The binder covered a mostly helical surface on a DUF1318 domain-containing protein from Verrucomicrobiota. Methionines, leucines and phenylalanines formed a hydrophobic patch there, bordered by lysines and flanked by strands and loops. No experiments entered this work: the structures and the effects on binding were all computational predictions.

Target sequence: MMMILNPQLLNDLYMKSYNYLKPAFLSILFLGMGVHAFADYASRMKERLPALVESKDQGLVGEGTDGFVYLREGSSEKVKDMVSSENEDRKLLFKAMASKTGGSVDDVATKFSKALVTKSKKGHWFRKSSGEWMQRK

Starting binder: EEAEELLEELEEYTEIDYDDIDDIDEETQEEFEELLLEYGAVMAEKSSPEDAEAIEYFVKYIVGEN

A model of the two together, with the target as the first chain:
């Protein structure tokens, strides 16, 4: 689907593509901004959640005590890419929250990591800062 | 200011030892979740629409609200 370089665009613009082949409304179409086809990071996180949960259920990933997700043994390249994308989006989220309180990204991330681990289900894994893996009971 | 106070209250819950994580009682967990929900609401109010959406999603994911 999205092959373009920059969210500013995007688009499927041949839109001009536009579907719109009716000539009478060119001025209106000209005022329209290009359609932004990329999901924002909030949407990406929401769409990714089922895959993340499935990976946790399979023991392929776990929550770190630093607020980020870590790979476990047996993970595929697909799971690896998913984790990278999730952590990029979490970084944006933690930065957004930290900027409002004057606190550090690490401080915010650490507080949410505690909650993420506490709410994880029996059998899910979490990773301590030492690198030690623990499994919820 | 309000967000800073909530973050400070959350600090008490970060002292829970991960070795004891399976032994946290329900009341302590509920208090932690209530603080996170309140913190998320305050931060979302102060944020751009995109950031607010992400914050609300993430906090709801943690506390199990959809």
């Amino acid at each position: 689907m999205m092959m373009i370089l920059n969210p500013q665009l995007l688009n499927d613009l041949y839109m001009k593509s536009y579907n719109y082949l009716k000539p009478a409304f060119l001025s209106i179409l000209f005022l329209g901004m290009g359609v932004h086809a990329f999901a924002d990071y909030a949407s990406r996180m929401k769409e990714r959640l089922p895959a993340l949960v499935e990976s946790k259920d399979q023991g392929l990933v776990g929550e770190g005590t630093d607020g980020f997700v870590y790979l476990r043994e047996g993970s595929s390249e697909k799971v690896k890419d998913m984790v990278s994308s999730e952590n990029e989006d979490r970084k944006l989220l933690f930065k957004a929250m930290a900027s409002k309180t004057g606190g550090s990204v690490d401080d915010v991330a650490t507080k949410f990591s505690k909650a993420l681990v506490t709410k994880s289900k029996k059998g899910h894994w979490f990773r301590k800062s030492s690198g030690e893996w623990m499994q919820r009971k | 200011e309000e967000a800073e106070e909530l973050l400070e209250e959350l600090e008490e819950y970060t002292e829970i030892d991960y070795d004891d994580i399976d032994d946290i009682d329900e009341e302590t967990q509920e208090e932690f979740e209530e603080l996170l929900l309140e913190y998320g609401a305050v931060m979302a109010e102060k944020s751009s629409p995109e950031d607010a959406e992400a914050i609300e999603y993430f906090v709801k994911y943690i506390v199990g609200e959809n």

The 66-residue minibinder laid its second and third helices against the patch, while its first helix and the acidic loop after it followed the basic border. Each variant was compared with the parent, the best design up to that point, and all mutations were in the binder.

E4A left predicted affinity essentially unchanged. This first-helix glutamate only grazed target T101, as did the alanine, so there was probably little to lose. The starting design remained the parent.

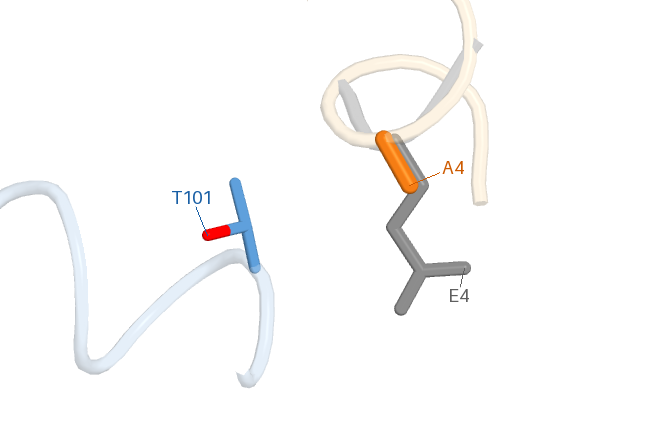
E4A beside target T101, with the old side chain in gray, the new one in orange and target residues in blue. Each close-up shows one of several predicted models, with close polar atoms joined by dashes; the text follows the consensus of the predictions, so the two can differ.

The variant combining Y13R and F58R underperformed in silico and was dropped. Position 13 was peripheral, but F58, in the third helix, sat among target M45, R90, L93, F94, F112 and L116. Arginine formed a salt bridge to target E86, yet gave up F94 and L116 and brought its charge close to R90. A charge in this hydrophobic pocket was the likelier cause, though the two mutations were not separated.

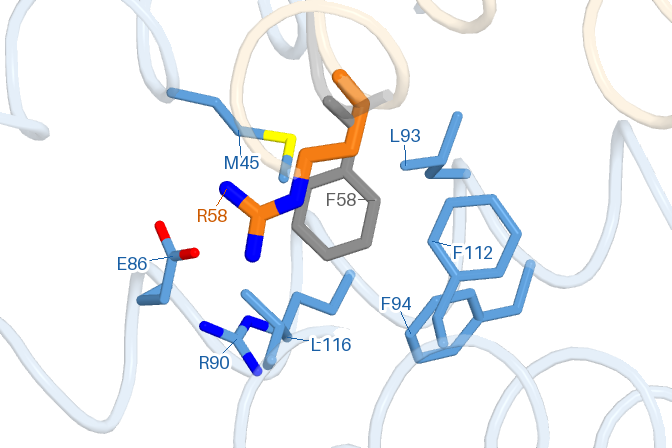
F58R among target M45, E86, R90, L93, F94, F112 and L116.

With L36M, in the second helix, the calculation showed no preference. Methionine kept the leucine's contact with target F112 and also reached A115, but the added contact brought no evident benefit, and the parent stayed.

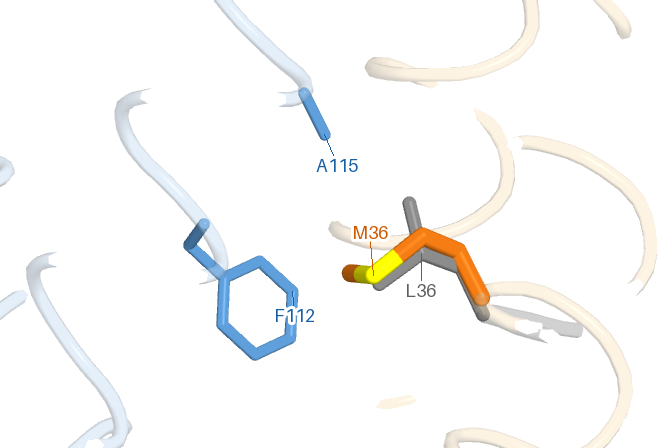
L36M with target F112 and A115.

E15D and E33D together performed on a par with the parent in silico and were not kept. Either acid at position 15 merely brushed target K114. At position 33, the shorter aspartate no longer lay along target K119 but still formed the salt bridge.

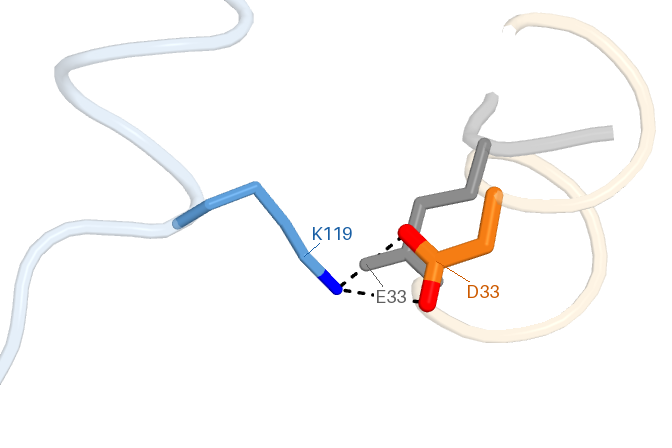
E33D with target K119.

Y18D made no appreciable difference to predicted affinity and was set aside. The loop tyrosine had rested against target T65, K114, V117 and F126, with hydrogen bonds to S113 and the K114 backbone. Aspartate instead formed a salt bridge to K114 and a hydrogen bond to the target's S129 backbone, so polar interactions may have offset the lost ring.

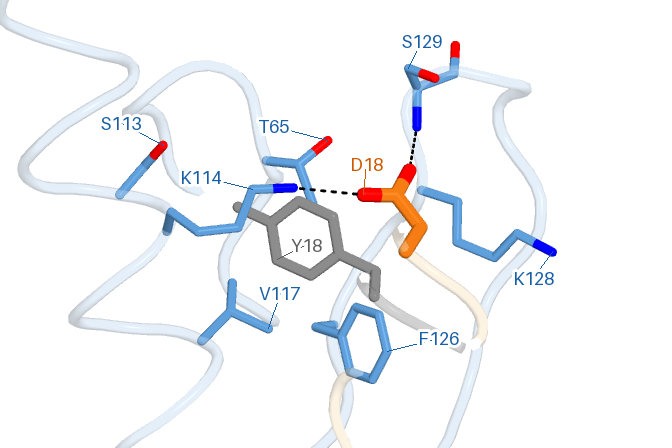
Y18D among target T65, S113, K114, V117, F126, K128 and S129.

At the same position, Y18L was neither favored nor disfavored by the calculation. Leucine touched only target F126 and offered no compensating salt bridge, which suggested that the tyrosine contributed less than its extensive contacts implied. The parent was retained.

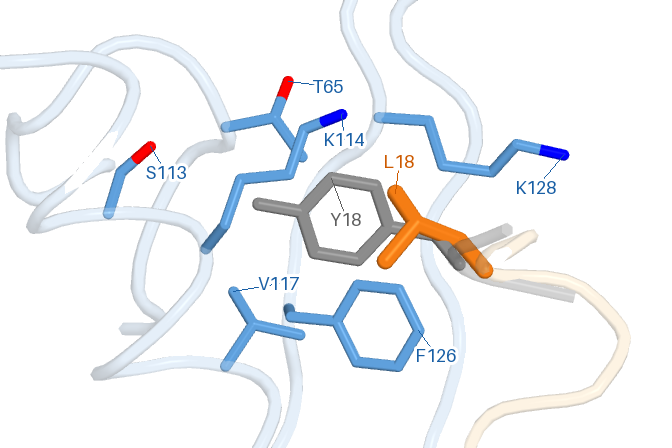
Y18L with target T65, S113, K114, V117, F126 and K128.

For D17G with E53K, predicted affinity again held level, and neither was adopted. Position 17 stayed at the fringe of target K114. In the third helix, E53 had paired with target K46 while lying close to the acidic D40; lysine paired with D40 instead and hydrogen-bonded to target S43. With both charges on offer nearby, one salt bridge apparently substituted for the other.

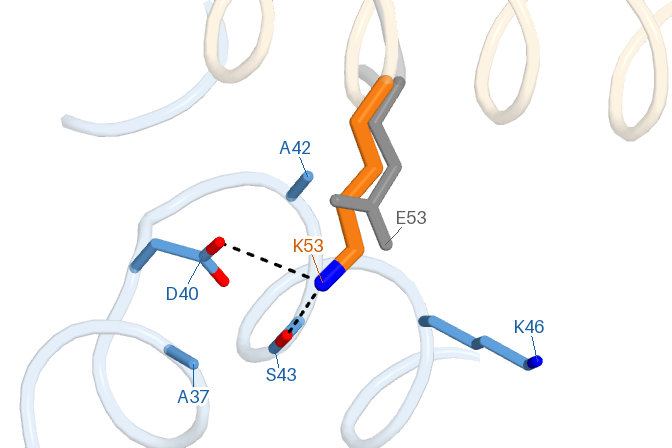
E53K near target D40, A42, S43 and K46.

E11I was predicted to leave the stability of the complex about the same. The first-helix glutamate had a salt bridge to target K111 but also an unfavorable neighbor in target D107. Isoleucine removed both interactions and leaned on K111, plausibly an even trade, so the parent stood.

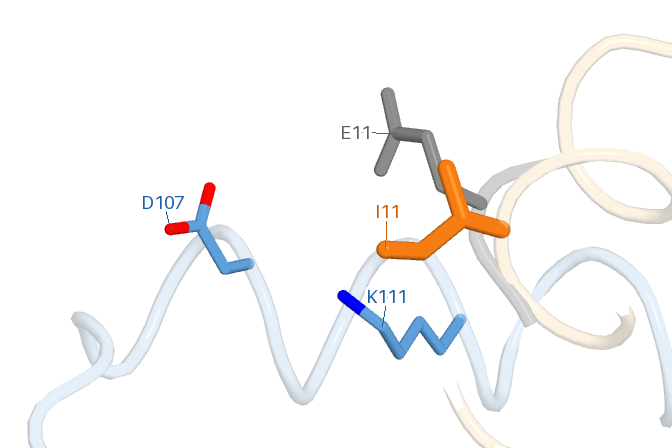
E11I with target D107 and K111.

L36I increased predicted affinity and became the new parent. Isoleucine held target F112 and added A115. Elsewhere, binder I24 and Q29 made new interactions with target T118, and Y61 hydrogen-bonded to target E63, while Y18 lost its hydrogen bonds. Since methionine had also reached A115 without benefit, that contact alone did not explain the gain; the β-branched shape may have seated the second helix better.

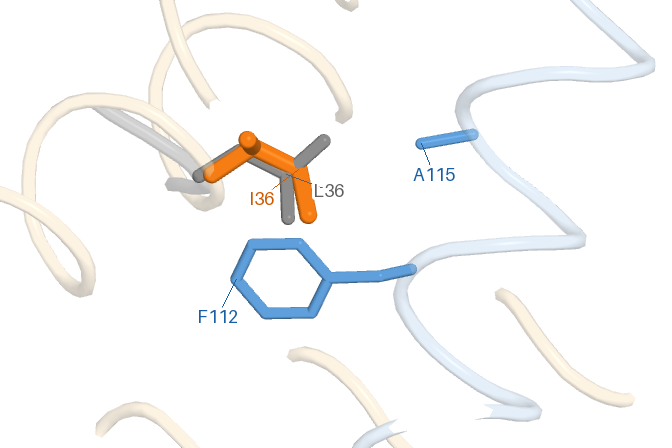
L36I against target F112 and A115.

A54G was strongly disfavored by the calculation and was discarded. The alanine methyl, on the third helix, had nestled against target Y41 and A42, whereas glycine had only glancing contact with A42 and L93. Removing the methyl probably left a gap, and glycine's flexibility may also have weakened the helix. As a lone mutation, it showed clearly how much this small side chain mattered in the model.

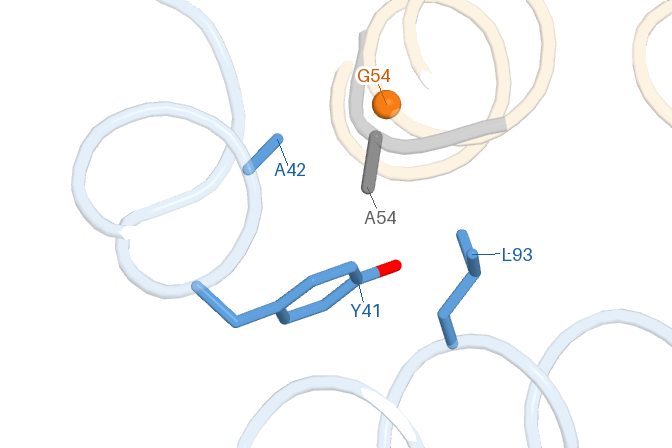
A54G with target Y41, A42 and L93.

The pair Y18N and Y61F matched the parent in silico without replacing it. Asparagine kept in touch with target F126 and hydrogen-bonded to K114. Near the end of the third helix, phenylalanine preserved the tyrosine's contacts with target L49 and L116 but lacked its hydrogen bonds to target K56 and E63, so the hydroxyl appeared dispensable.

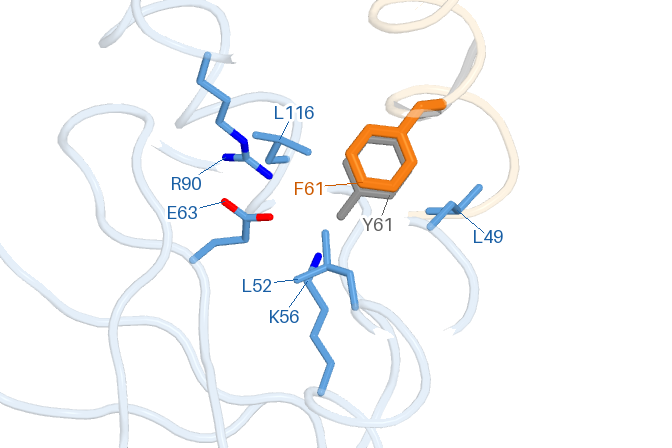
Y61F among target L49, K56, E63 and L116.

After F58Y, predicted affinity was about that of the parent, which was kept. Tyrosine still met target L93 and F94, though it lost M45, R90, F112 and L116. The contacts did not explain why this cost so little, but a neutral aromatic ring seemed acceptable in the pocket.

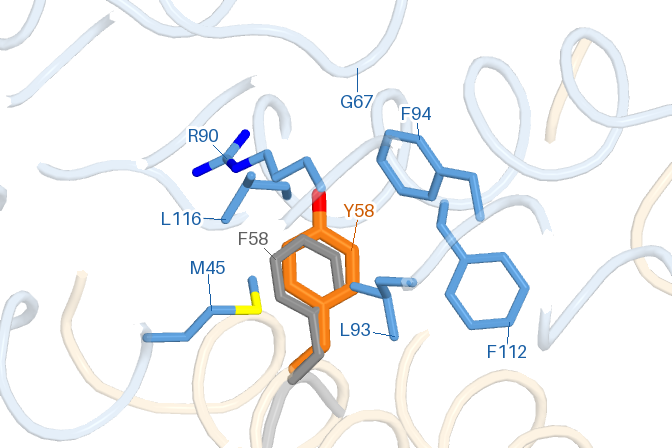
F58Y among target M45, R90, L93, F94, F112 and L116.

K46E with Y61V was predicted to destabilize the complex substantially and was rejected. The binder's K46 had only skimmed target K100, and glutamate made a backbone hydrogen bond with that residue. Valine at 61 scarcely reached target L49 and lost L116 along with the hydrogen bonds. Given the tolerance for phenylalanine, the missing ring was a plausible cause, although the charge reversal could have contributed.

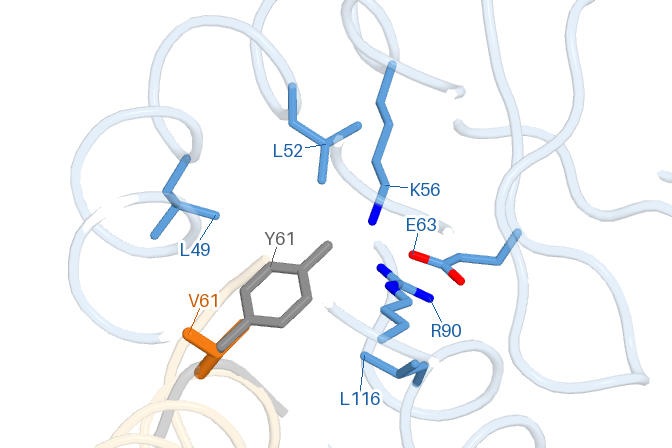
Y61V with target L49, K56, E63 and L116.

When Y61Q was combined with V63I, predicted affinity decreased, and the parent stayed. Glutamine retained target L49 but not L116, K56 or E63. The binder's V63 had made a backbone hydrogen bond with target K119, which isoleucine only approached. The result fitted a preference for an aromatic residue at 61, without isolating it.

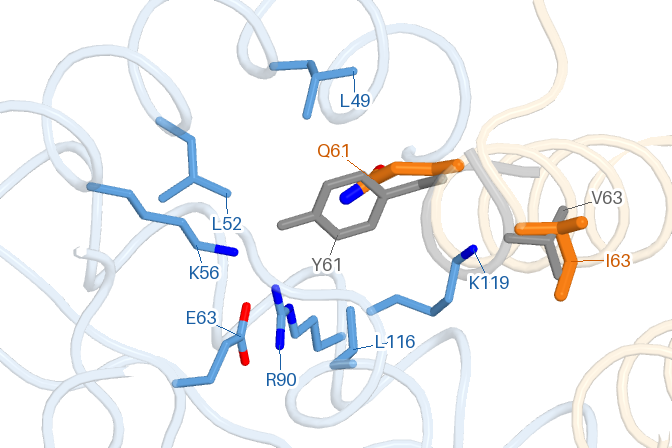
Y61Q and V63I near target L49, K56, E63, L116 and K119.

Y18W and D22F, both in the loop, gave lower predicted affinity and went no further. Tryptophan reproduced the tyrosine's contacts. Phenylalanine spread over target V117, F126, M134, Q135 and R136, but sacrificed the aspartate's salt bridge to R136 and hydrogen bond to the K137 backbone. Position 18 had been permissive so far, which pointed tentatively to the loss of these polar anchors.

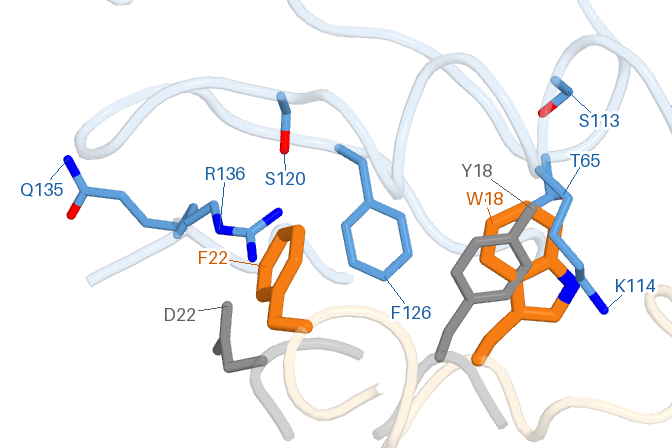
Y18W and D22F near target T65, K114, F126, Q135 and R136.

The variant carrying Y39P and Y57A underperformed badly in silico and was abandoned. Y39 had lain against target T101 and F112, while proline made no stable contact and probably distorted the second helix. Y57 had covered target M45, K46 and L49, while alanine reached only A42. The binder also shifted on the target, and either mutation could have been responsible.

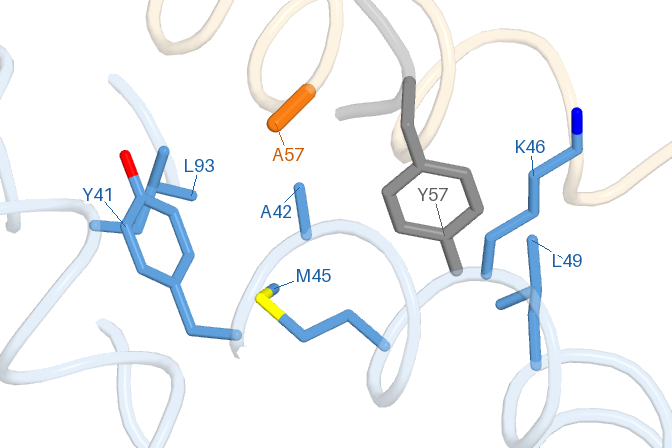
Y57A with target A42, M45, K46 and L49.

With L7I and F58R, predicted affinity was much lower, so the parent was unchanged. Isoleucine loosened the first helix's contact with target K111. Arginine once more paired with target E86, crowded the positive R90 and lost F94 and L116. Its recurrence with a different partner strengthened the inference that this pocket disfavored a positive charge.

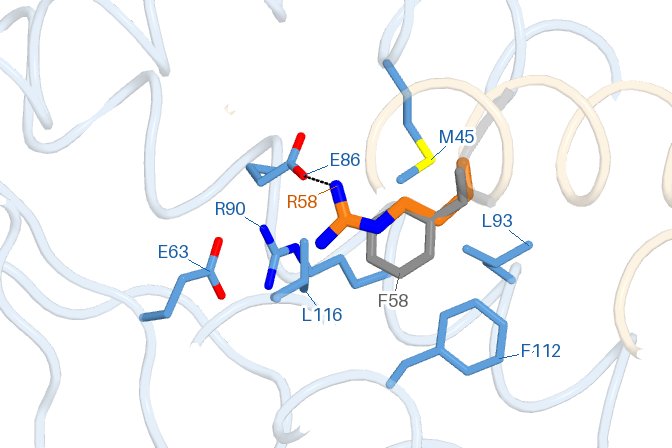
F58R with target M45, E86, R90, L93, F112 and L116.

E33Y together with M43A, both in the second helix, outperformed the parent in silico and was carried forward. Tyrosine lay along target K119 without the salt bridge, and alanine kept target M97 while withdrawing from K100 and T101. Binder A3 now touched T101, and Y18 regained its hydrogen bonds. An aromatic ring can sit well on a lysine's aliphatic stem, and a smaller residue at 43 may have let the helices settle, but neither mutation could be credited alone.

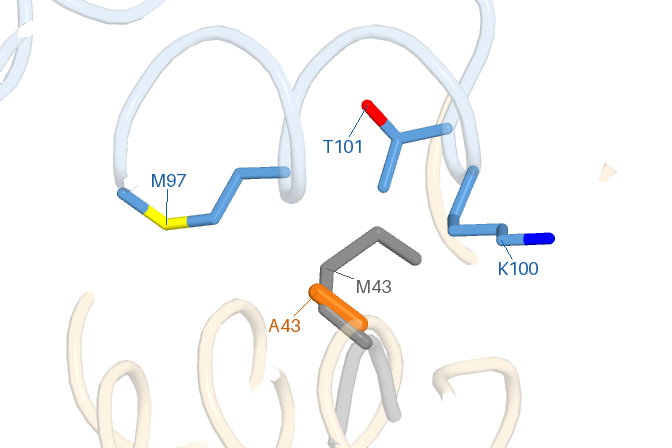
M43A with target M97, K100 and T101.

Y18V with F32Q sharply decreased predicted affinity and was not retained. Valine touched target F126 and K128 but lost the tyrosine's other contacts and hydrogen bonds. F32, in the second helix, had spanned target K114, A115 and T118, whereas glutamine kept only A115. Because several smaller residues had been tolerated at 18, losing the F32 ring was the more likely explanation, though valine was never tested alone.

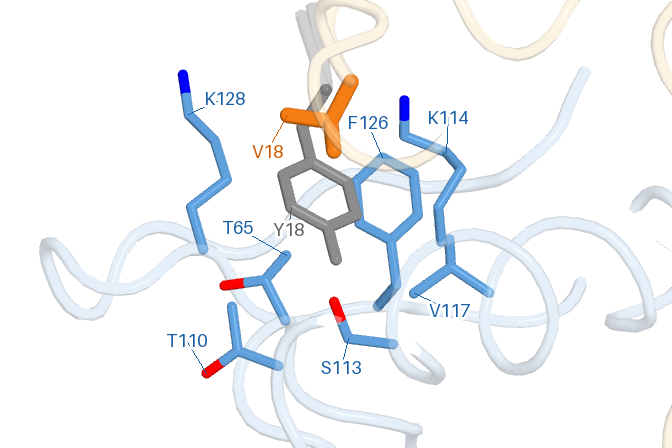
Y18V among target T65, S113, K114, V117, F126 and K128.

The best design overall therefore carried L36I, E33Y and M43A. Its predicted affinity was much higher than that of the starting binder, and its interface was modelled with confidence.

Final binder: EEAEELLEELEEYTEIDYDDIDDIDEETQEEFYELILEYGAVAAEKSSPEDAEAIEYFVKYIVGEN

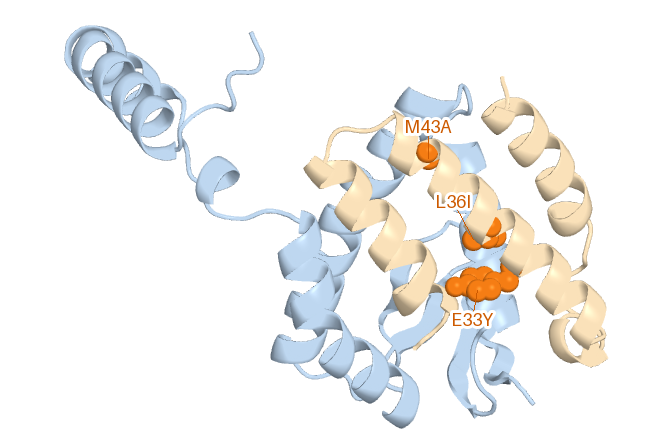
The final complex, with the target in pale blue, the binder in pale orange and the side chains that differ from the start as orange spheres.

Taken together, the predictions favored a closely fitted hydrophobic face on the binder's second and third helices. The clearest evidence was for isoleucine at 36, against target F112 and A115, and alanine at 54, against target Y41 and A42. An uncharged aromatic residue suited position 58 in the pocket around target L93 and F94. Paired mutations suggested, less firmly, keeping rings at 32, 39, 57 and 61, and an aspartate at 22 facing target R136. Tyrosine at 33 and alanine at 43 were favored as a pair, while positions 4, 11, 18 and 53 accepted quite different chemistry. The changes to avoid, by these calculations, were glycine at 54 and, with less certainty, arginine at 58, proline at 39, and small or polar replacements for the rings at 32, 57 and 61.